# Minibinder replacements against ribonuclease VapC

The target is ribonuclease VapC from Pseudomonadota.

Target sequence: MYLIDTNIIIYHLANMPQAVYFLDNHRNQLAISTITVAEVLSFPMNDETLATMHRFLEDNFTWLDVSRDIVLKTAEIRRQKKTKTPDALIAATALQHGLILVSRNEKDFKHLPLKLINPMGN

Starting binder sequence: MERFRRALADSNTDVDEDHLDKLSLSWLRVRLAVLKEILEEISEDGDPSDIAYIEKLIRRVERAIERKEREQ

Folding the sequences together gives this model.
């Protein structure tokens, strides 16, 4: 199962082929953090688009809550190296659930002992 | 919508129309909704070539939805 960050969802919806092909090839194996849900649903959108986006996230991703264990792991990650809280939360989620993180931001995660795929390449 | 517009402008290649038929209705519908809202944002002050491009993408997604609904 793959943990998808916000940017990869945006790239798919913008029809960027690397994101489209990756997510299509791995449907039914996709997870998102509820922090990612909050970020996506906070984008300025009209009511119709917002409702459509909400249903899309429910239908296509397994939602992973930010548990107390994930919060504690997030703090540990941030103590080891300066890392923005949203990035540390996503990394902690991937580590806690044994998931592969799918993100374009390799530099932000290289210092962590997690599996990472960048479908966009370098 | 700015995040989506920026990502769209950065794309150097289009997914061909045949690949749209592999997407579920859920993916197609959310893509259509996003594209339509982008069009509304740029319709009054946007570059005519950008408007035409977004309209082209909308038509492609609409046709893919129609094909998939006929199959189901």
């Amino acid at each position: 199962m793959y943990l998808i960050d916000t940017n990869i969802i945006i790239y798919h919806l913008a029809n960027m082929p690397q994101a489209v092909y990756f997510l299509d090839n791995h449907r039914n194996q996709l997870a998102i953090s509820t922090i990612t849900v909050a970020e996506v649903l906070s984008f300025p959108m009209n009511d119709e688009t917002l409702a459509t986006m909400h249903r899309f996230l429910e239908d296509n991703f397994t939602w992973l809550d930010v548990s107390r264990d994930i919060v504690l792991k997030t703090a540990e990650i941030r103590r080891q190296k300066k890392t923005k809280t949203p990035d540390a939360l996503i990394a902690a989620t991937a580590l806690q659930h044994g998931l592969i993180l799918v993100s374009r931001n390799e530099k932000d995660f290289k210092h962590l002992p997690l599996k990472l795929i960048n479908p966009m390449g370098n | 919508m700015e995040r989506f517009r920026r990502a769209l402008a950065d794309s150097n290649t289009d997914v061909d129309e045949d690949h749209l038929d592999k997407l579920s209705l859920s993916w197609l519908r959310v893509r259509l909704a996003v594209l339509k809202e982008i069009l509304e944002e740029i319709s009054e002050d946007g570059d005519p070539s950008d408007i035409a491009y977004i309209e082209k993408l909308i038509r492609r997604v609409e046709r893919a939805i129609e094909r998939k609904e006929r199959e189901q």

All structures and effects on binding described here are computed predictions, not measurements.

## H19L and D47P

Binder H19, in helix 2, rests against target Y21, while loop residue D47 has no lasting target contact. The calculation favors this mutant over the starting design, making it the reference for what follows.

L19 reaches target V20 as well as Y21, although binder V15 loses its packing and P47 stays clear of the target. Leucine plausibly suits this nonpolar patch, but the proline may also contribute.

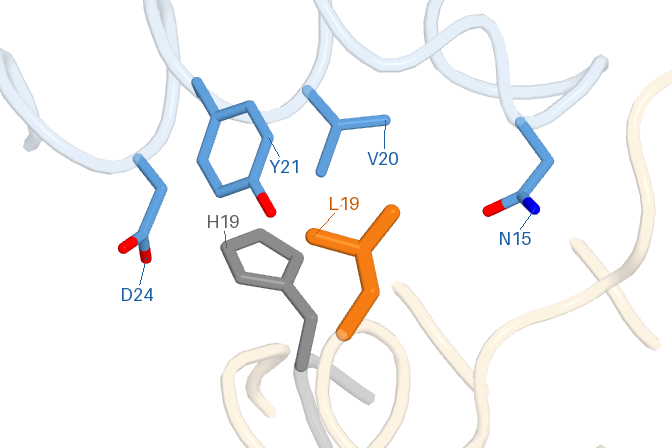
H19L beside target N15, V20, Y21 and D24, with the old side chain gray, the new one orange and target residues blue. Dashes in these pictures mark polar contacts in a single prediction; the text counts only contacts that most of the models share.

## T13K, S24T and R31K

Binder loop residues T13 and S24 graze target N15 and N60, respectively. R31, in helix 3, hydrogen-bonds to target H12 and N15. The combination is predicted to be advantageous and becomes the reference.

K31 keeps those bonds and touches target L13, T24 leans on target R27, and K13 makes no persistent contact. Binder L57 also meets target N15. The added packing may help, though no single replacement can be credited.

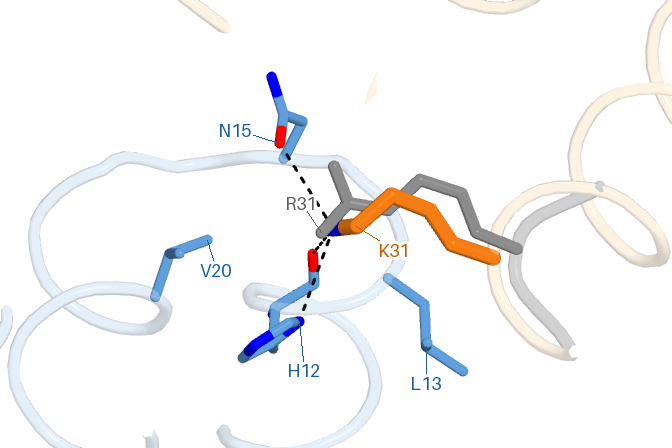
R31K with target H12, L13, N15 and V20.

## M1F, F4W and L35E

Binder M1 lies on target M45, F4 in helix 1 sits against target I10, L13 and F43, and L35 brushes target L13. This mutant is strongly disfavored by the calculation and is dropped.

F1 retains the M45 contact, W4 extends to target M53, and E35 skims target N15. However, binder R3, L19 and L23 each lose some packing. Bulkier rings may unsettle the fit, or glutamate may be a poor substitute for leucine in helix 3.

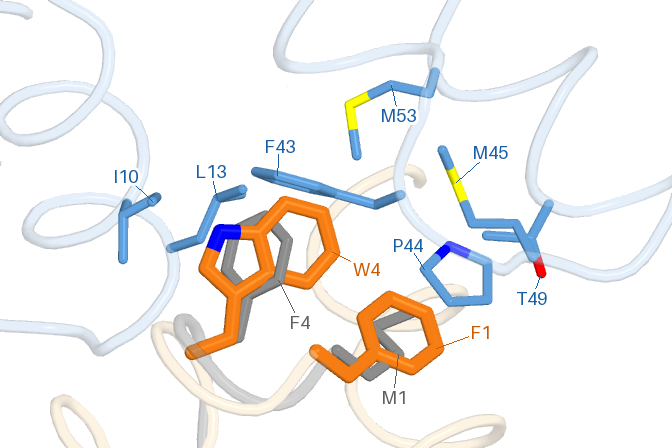
F4W and M1F with target I10, L13, F43, M45 and nearby residues.

## S26L

Binder S26, in helix 3, hydrogen-bonds to target N60. The replacement is predicted to be damaging, so serine stays.

Leucine packs against target R55, F56 and D59 but cannot make the side-chain hydrogen bond. Farther away, the binder's N-terminal residues lose their hold on target F43 and M45. These losses apparently outweigh the gains, which include a salt bridge from binder D10 to target R104.

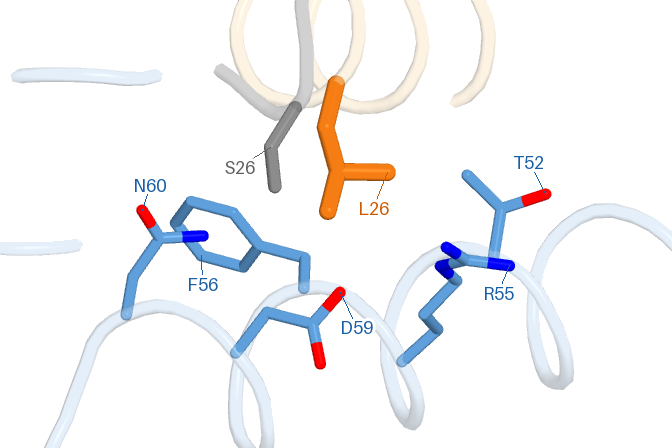
S26L with target T52, R55, F56, D59 and N60.

## V15A

Binder V15 lies in a loop and has no stable target contact in the reference. The calculation finds alanine essentially neutral, and valine is kept.

A15 hydrogen-bonds through its backbone to target N15 and packs against target P17 and V20. Why these contacts bring no predicted benefit is unclear.

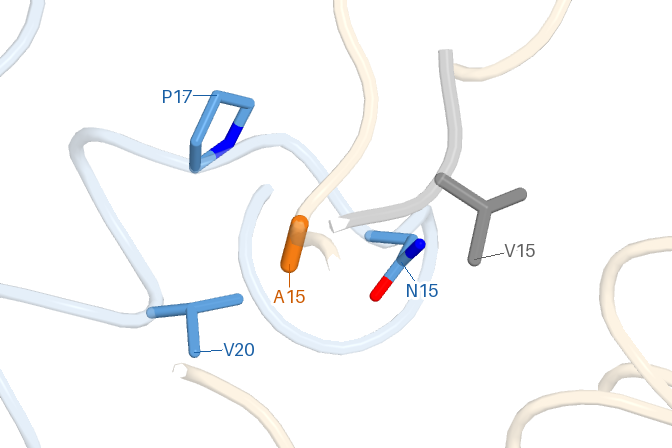
V15A near target N15, P17 and V20, with the old binder laid onto the new pose.

## F4R, L19I and L23W

Binder F4 touches target I10, L13 and F43, and L19 covers target P17, V20 and Y21. Binder L23, in a loop, meets target H12, V20 and D24. Together the replacements are predicted to be severely damaging, and none is retained.

The mutant has no reliable modelled placement, so its contacts cannot be read. A charge in the hydrophobic site at position 4 is one possible cause, as is crowding by tryptophan.

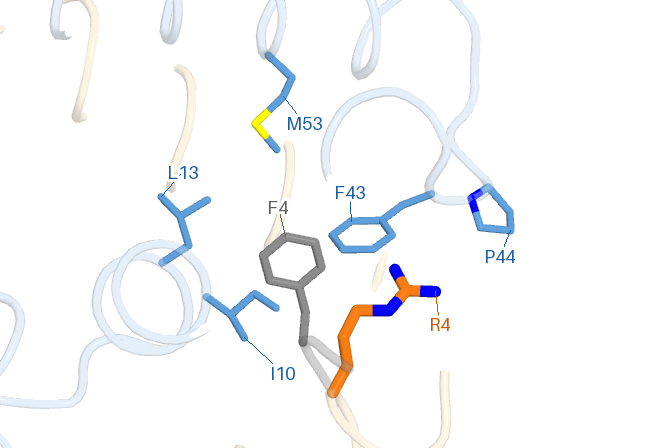
F4R near target I10, L13 and F43, with the mutant laid onto the earlier design's pose.

## D14G and E37Q

Binder D14 only grazes target N15. E37, in helix 3, packs against target M45 and N46 and hydrogen-bonds to N46 and T49. The pair is predicted to be tolerated, without displacing the reference.

G14 remains peripheral, while Q37 preserves the glutamate's contacts and adds a bond to the target P44 backbone. This suggests that hydrogen bonding matters more than charge at position 37.

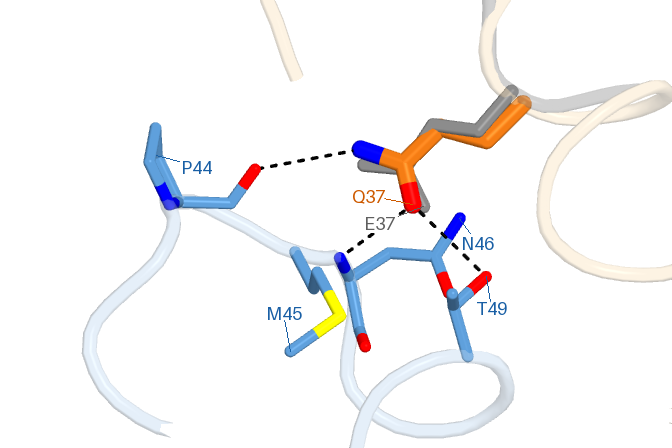
E37Q with target P44, M45, N46 and T49.

## D16E and L20E

Binder loop residue D16 hydrogen-bonds to target Y21, and L20, in helix 2, lightly touches target N15. The calculation weighs heavily against this mutant, leaving the reference unchanged.

E16 keeps the bond and adds packing on target P17 and Y21, E20 remains marginal, and binder L23 loses target D24. These modest shifts hardly explain the result. L20 might support the binder's own fold in a way that glutamate cannot.

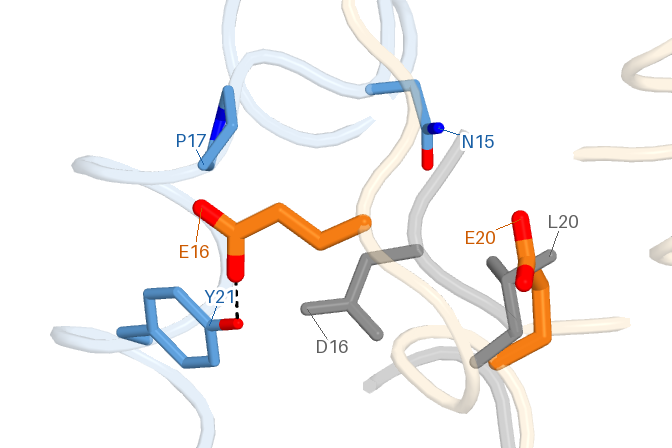
D16E and L20E with target N15, P17 and Y21.

## W27F and K31V

Binder W27, in helix 3, nestles among target H12, L13, L23, F56, N60 and F61 and hydrogen-bonds to N60. One turn along, K31 bonds to target H12 and N15. The mutant is sharply disfavored by the calculation and is set aside.

No dependable pose emerges. Phenylalanine is smaller than tryptophan, and neither new side chain can hydrogen-bond, so two neighboring anchors may be compromised at once.

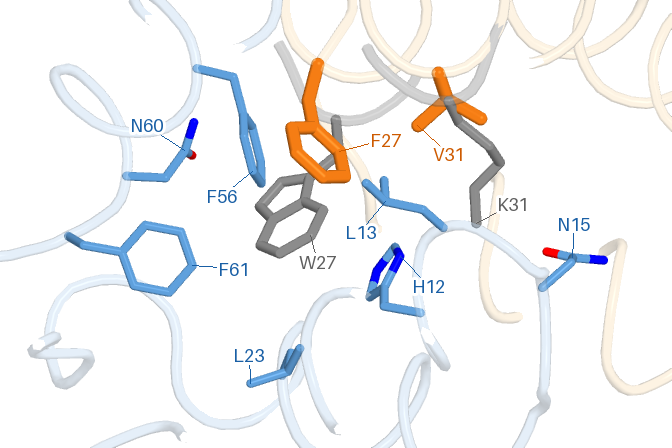
W27F and K31V near target H12, N15, F56 and N60, with the mutant laid onto the earlier design's pose.

## F4I

Binder F4 occupies the hydrophobic patch formed by target I10, L13 and F43. Isoleucine is favored by the calculation, and this mutant takes over as the reference.

I4 keeps those partners and adds target A14. A compact, branched side chain probably fits the patch better than a ring. The predicted gain comes even though binder R3 loses target F43, and binder W27 loses target L13 and its bond to N60.

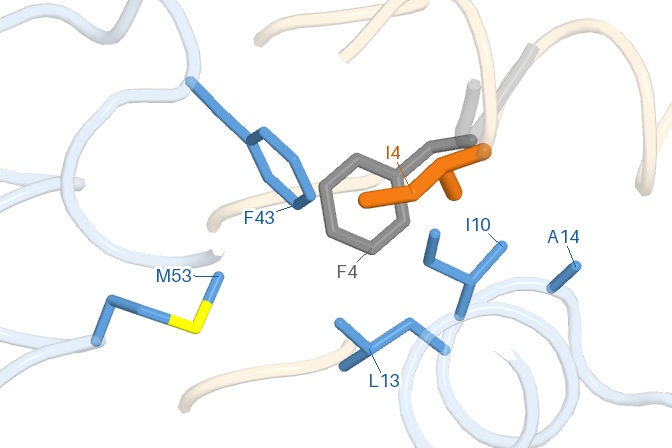
F4I with target I10, L13, A14, F43 and M53.

## W27V and A33V

Binder W27 now contacts target H12, L23, F56 and F61, while A33, on the same helix, lies against target T49 and T52. Heavy damage is predicted, and both replacements are discarded.

The model cannot place this binder with confidence. Valine probably leaves much of the tryptophan site empty, and may also be too bulky at position 33.

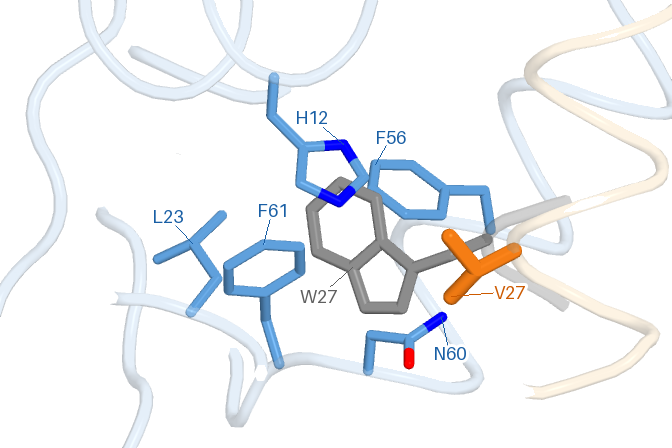
W27V with target H12, L23, F56, N60 and F61.

## L19M and K31E

Binder L19 packs on target P17, V20 and Y21. K31 hydrogen-bonds to target H12, including its backbone, and to N15. The calculation strongly disfavors the pair, so the reference stands.

M19 keeps the leucine's partners, but E31 bonds only to N15. A carboxylate cannot donate a hydrogen bond to a backbone carbonyl as lysine can. That makes K31E the likelier cause, although it is not tested alone.

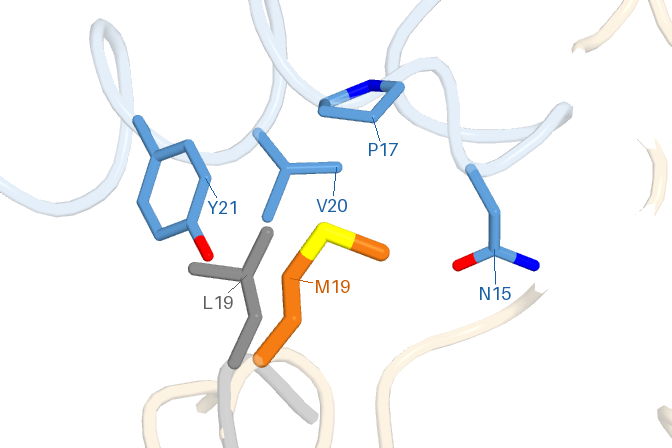
L19M with target N15, P17, V20 and Y21.

## V15A in the I4 background

Binder V15 still makes no sustained target contact. With I4 present, alanine is predicted to be damaging and is not adopted.

A15 merely brushes target N15, without the backbone bonds seen earlier, and binder A33 loses target T52. The cause is uncertain, but a replacement that is neutral in one background need not be so in another.

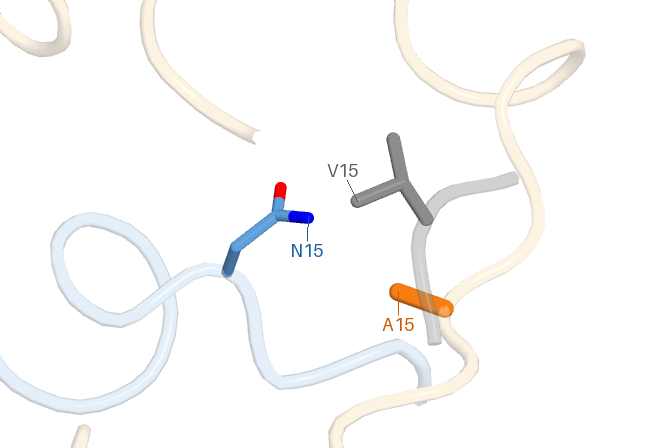
V15A beside target N15.

## W27V and E41R

Binder W27 spans target H12, L23, F56 and F61, whereas E41, farther along helix 3, has no regular partner on the target. This mutant is predicted to be highly damaging and is not carried forward.

V27 reaches only F56, and binder M1 and I4 also lose packing. R41 touches target P44 and bonds to its backbone, which apparently cannot make up for the missing tryptophan.

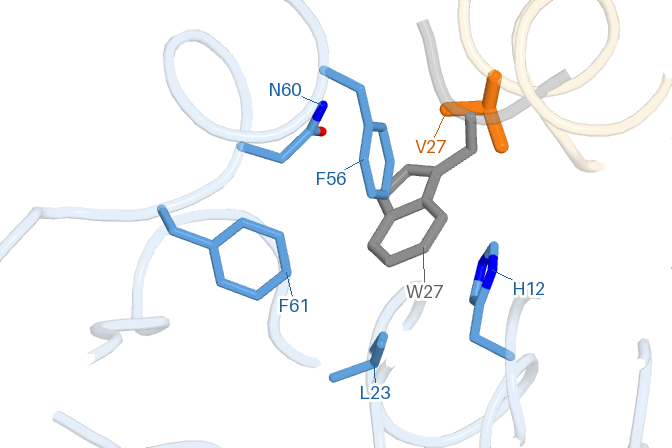
W27V with target H12, L23, F56, N60 and F61.

## D45T

Binder D45 sits in a loop away from the interface. Threonine is tolerated in the calculation, with no clear gain, so aspartate remains.

T45 also stays off the target, which probably explains why removing the charge matters so little.

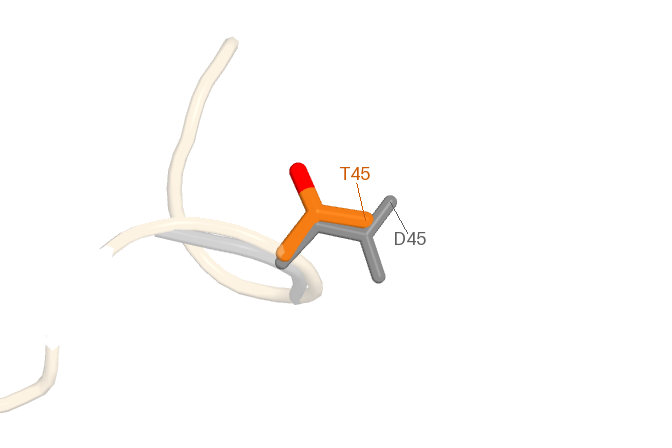
D45T, with no target residue close enough to be drawn.

## W27T and K31M

Binder W27 fills the site lined by target H12, L23, F56 and F61, next to the bonds from K31 to target H12 and N15. The calculation disfavors this mutant by a wide margin, and the reference is kept.

T27 touches only H12 and F56, and M31 rests on N15 without hydrogen bonding. New bonds from binder T24 to target N60 and binder Y53 to target N15 seem insufficient to offset these losses.

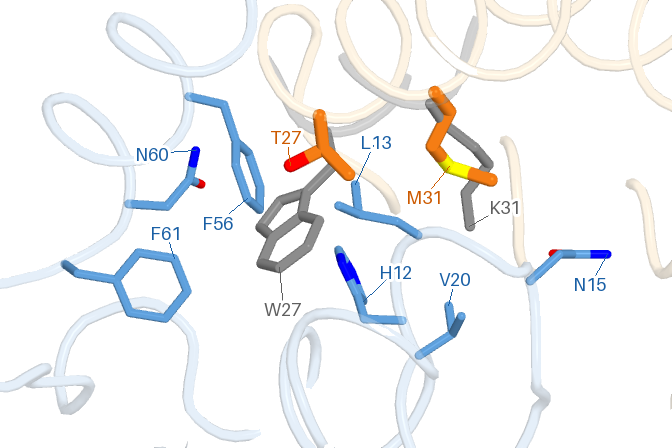
W27T and K31M with target H12, N15, F56, F61 and nearby residues.

## S49A

Binder S49, in helix 4, does not engage the target. Predicted binding is about the same with alanine, and serine is retained.

A49 is likewise out of contact, consistent with a position that contributes little to the interface.

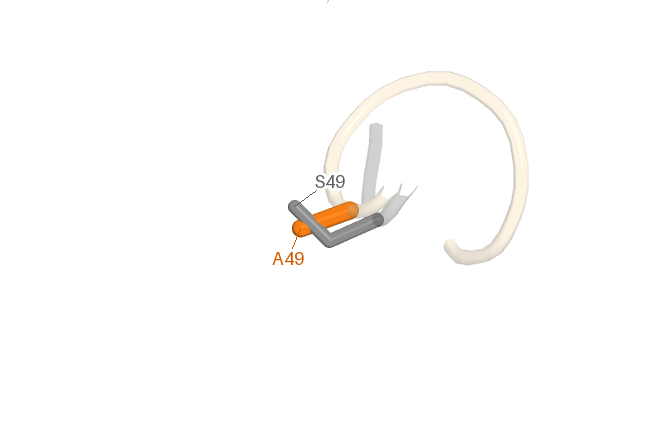
S49A, with no target residue near enough to be shown.

## The resulting design

The best design is the F4I mutant, which also carries T13K, H19L, S24T, R31K and D47P. The calculation strongly favors it over the start and models its interface with confidence.

Final binder sequence: MERIRRALADSNKDVDEDLLDKLTLSWLRVKLAVLKEILEEISEDGPPSDIAYIEKLIRRVERAIERKEREQ

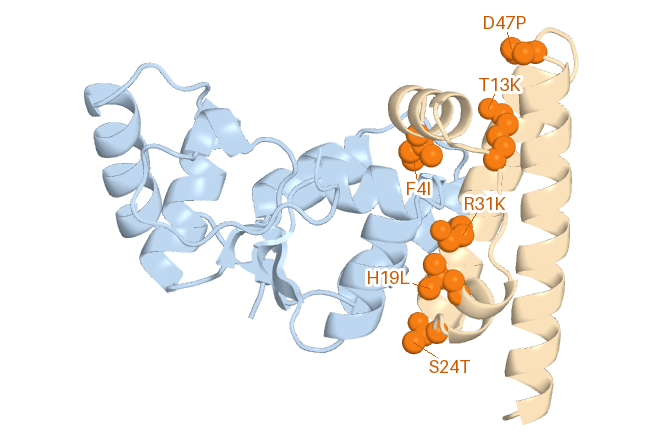
The whole final complex, with the target pale blue, the binder pale orange and side chains that differ from the start as orange spheres.

## What the predictions favor against VapC

The predictions favor hydrophobic anchors flanked by hydrogen bonds. At binder position 4, isoleucine is preferred to phenylalanine against target I10, L13, A14 and F43. Leucine at 19 suits target P17, V20 and Y21. Position 27 appears to need tryptophan's large ring against target H12, L23, F56 and F61: every mutant with a smaller residue there is strongly disfavored, though each carries a second replacement.

Among polar positions, the predictions favor serine at 26 for target N60 and a long hydrogen-bond donor such as lysine at 31 for target H12 and N15. Glutamate or glutamine serves at 37 for target N46 and T49. Binder R3, which forms a salt bridge with target E39, and V30, which packs on target L13, T52, M53 and F56, also carry the interface but are never varied.

The calculations argue against leucine at 26 and, less conclusively because the replacements come in combinations, against bulk or charge at 4, acidic or nonpolar residues at 31, and glutamate in place of binder L20 or L35. Extra contacts alone do not ensure better predicted binding, especially when existing ones are lost.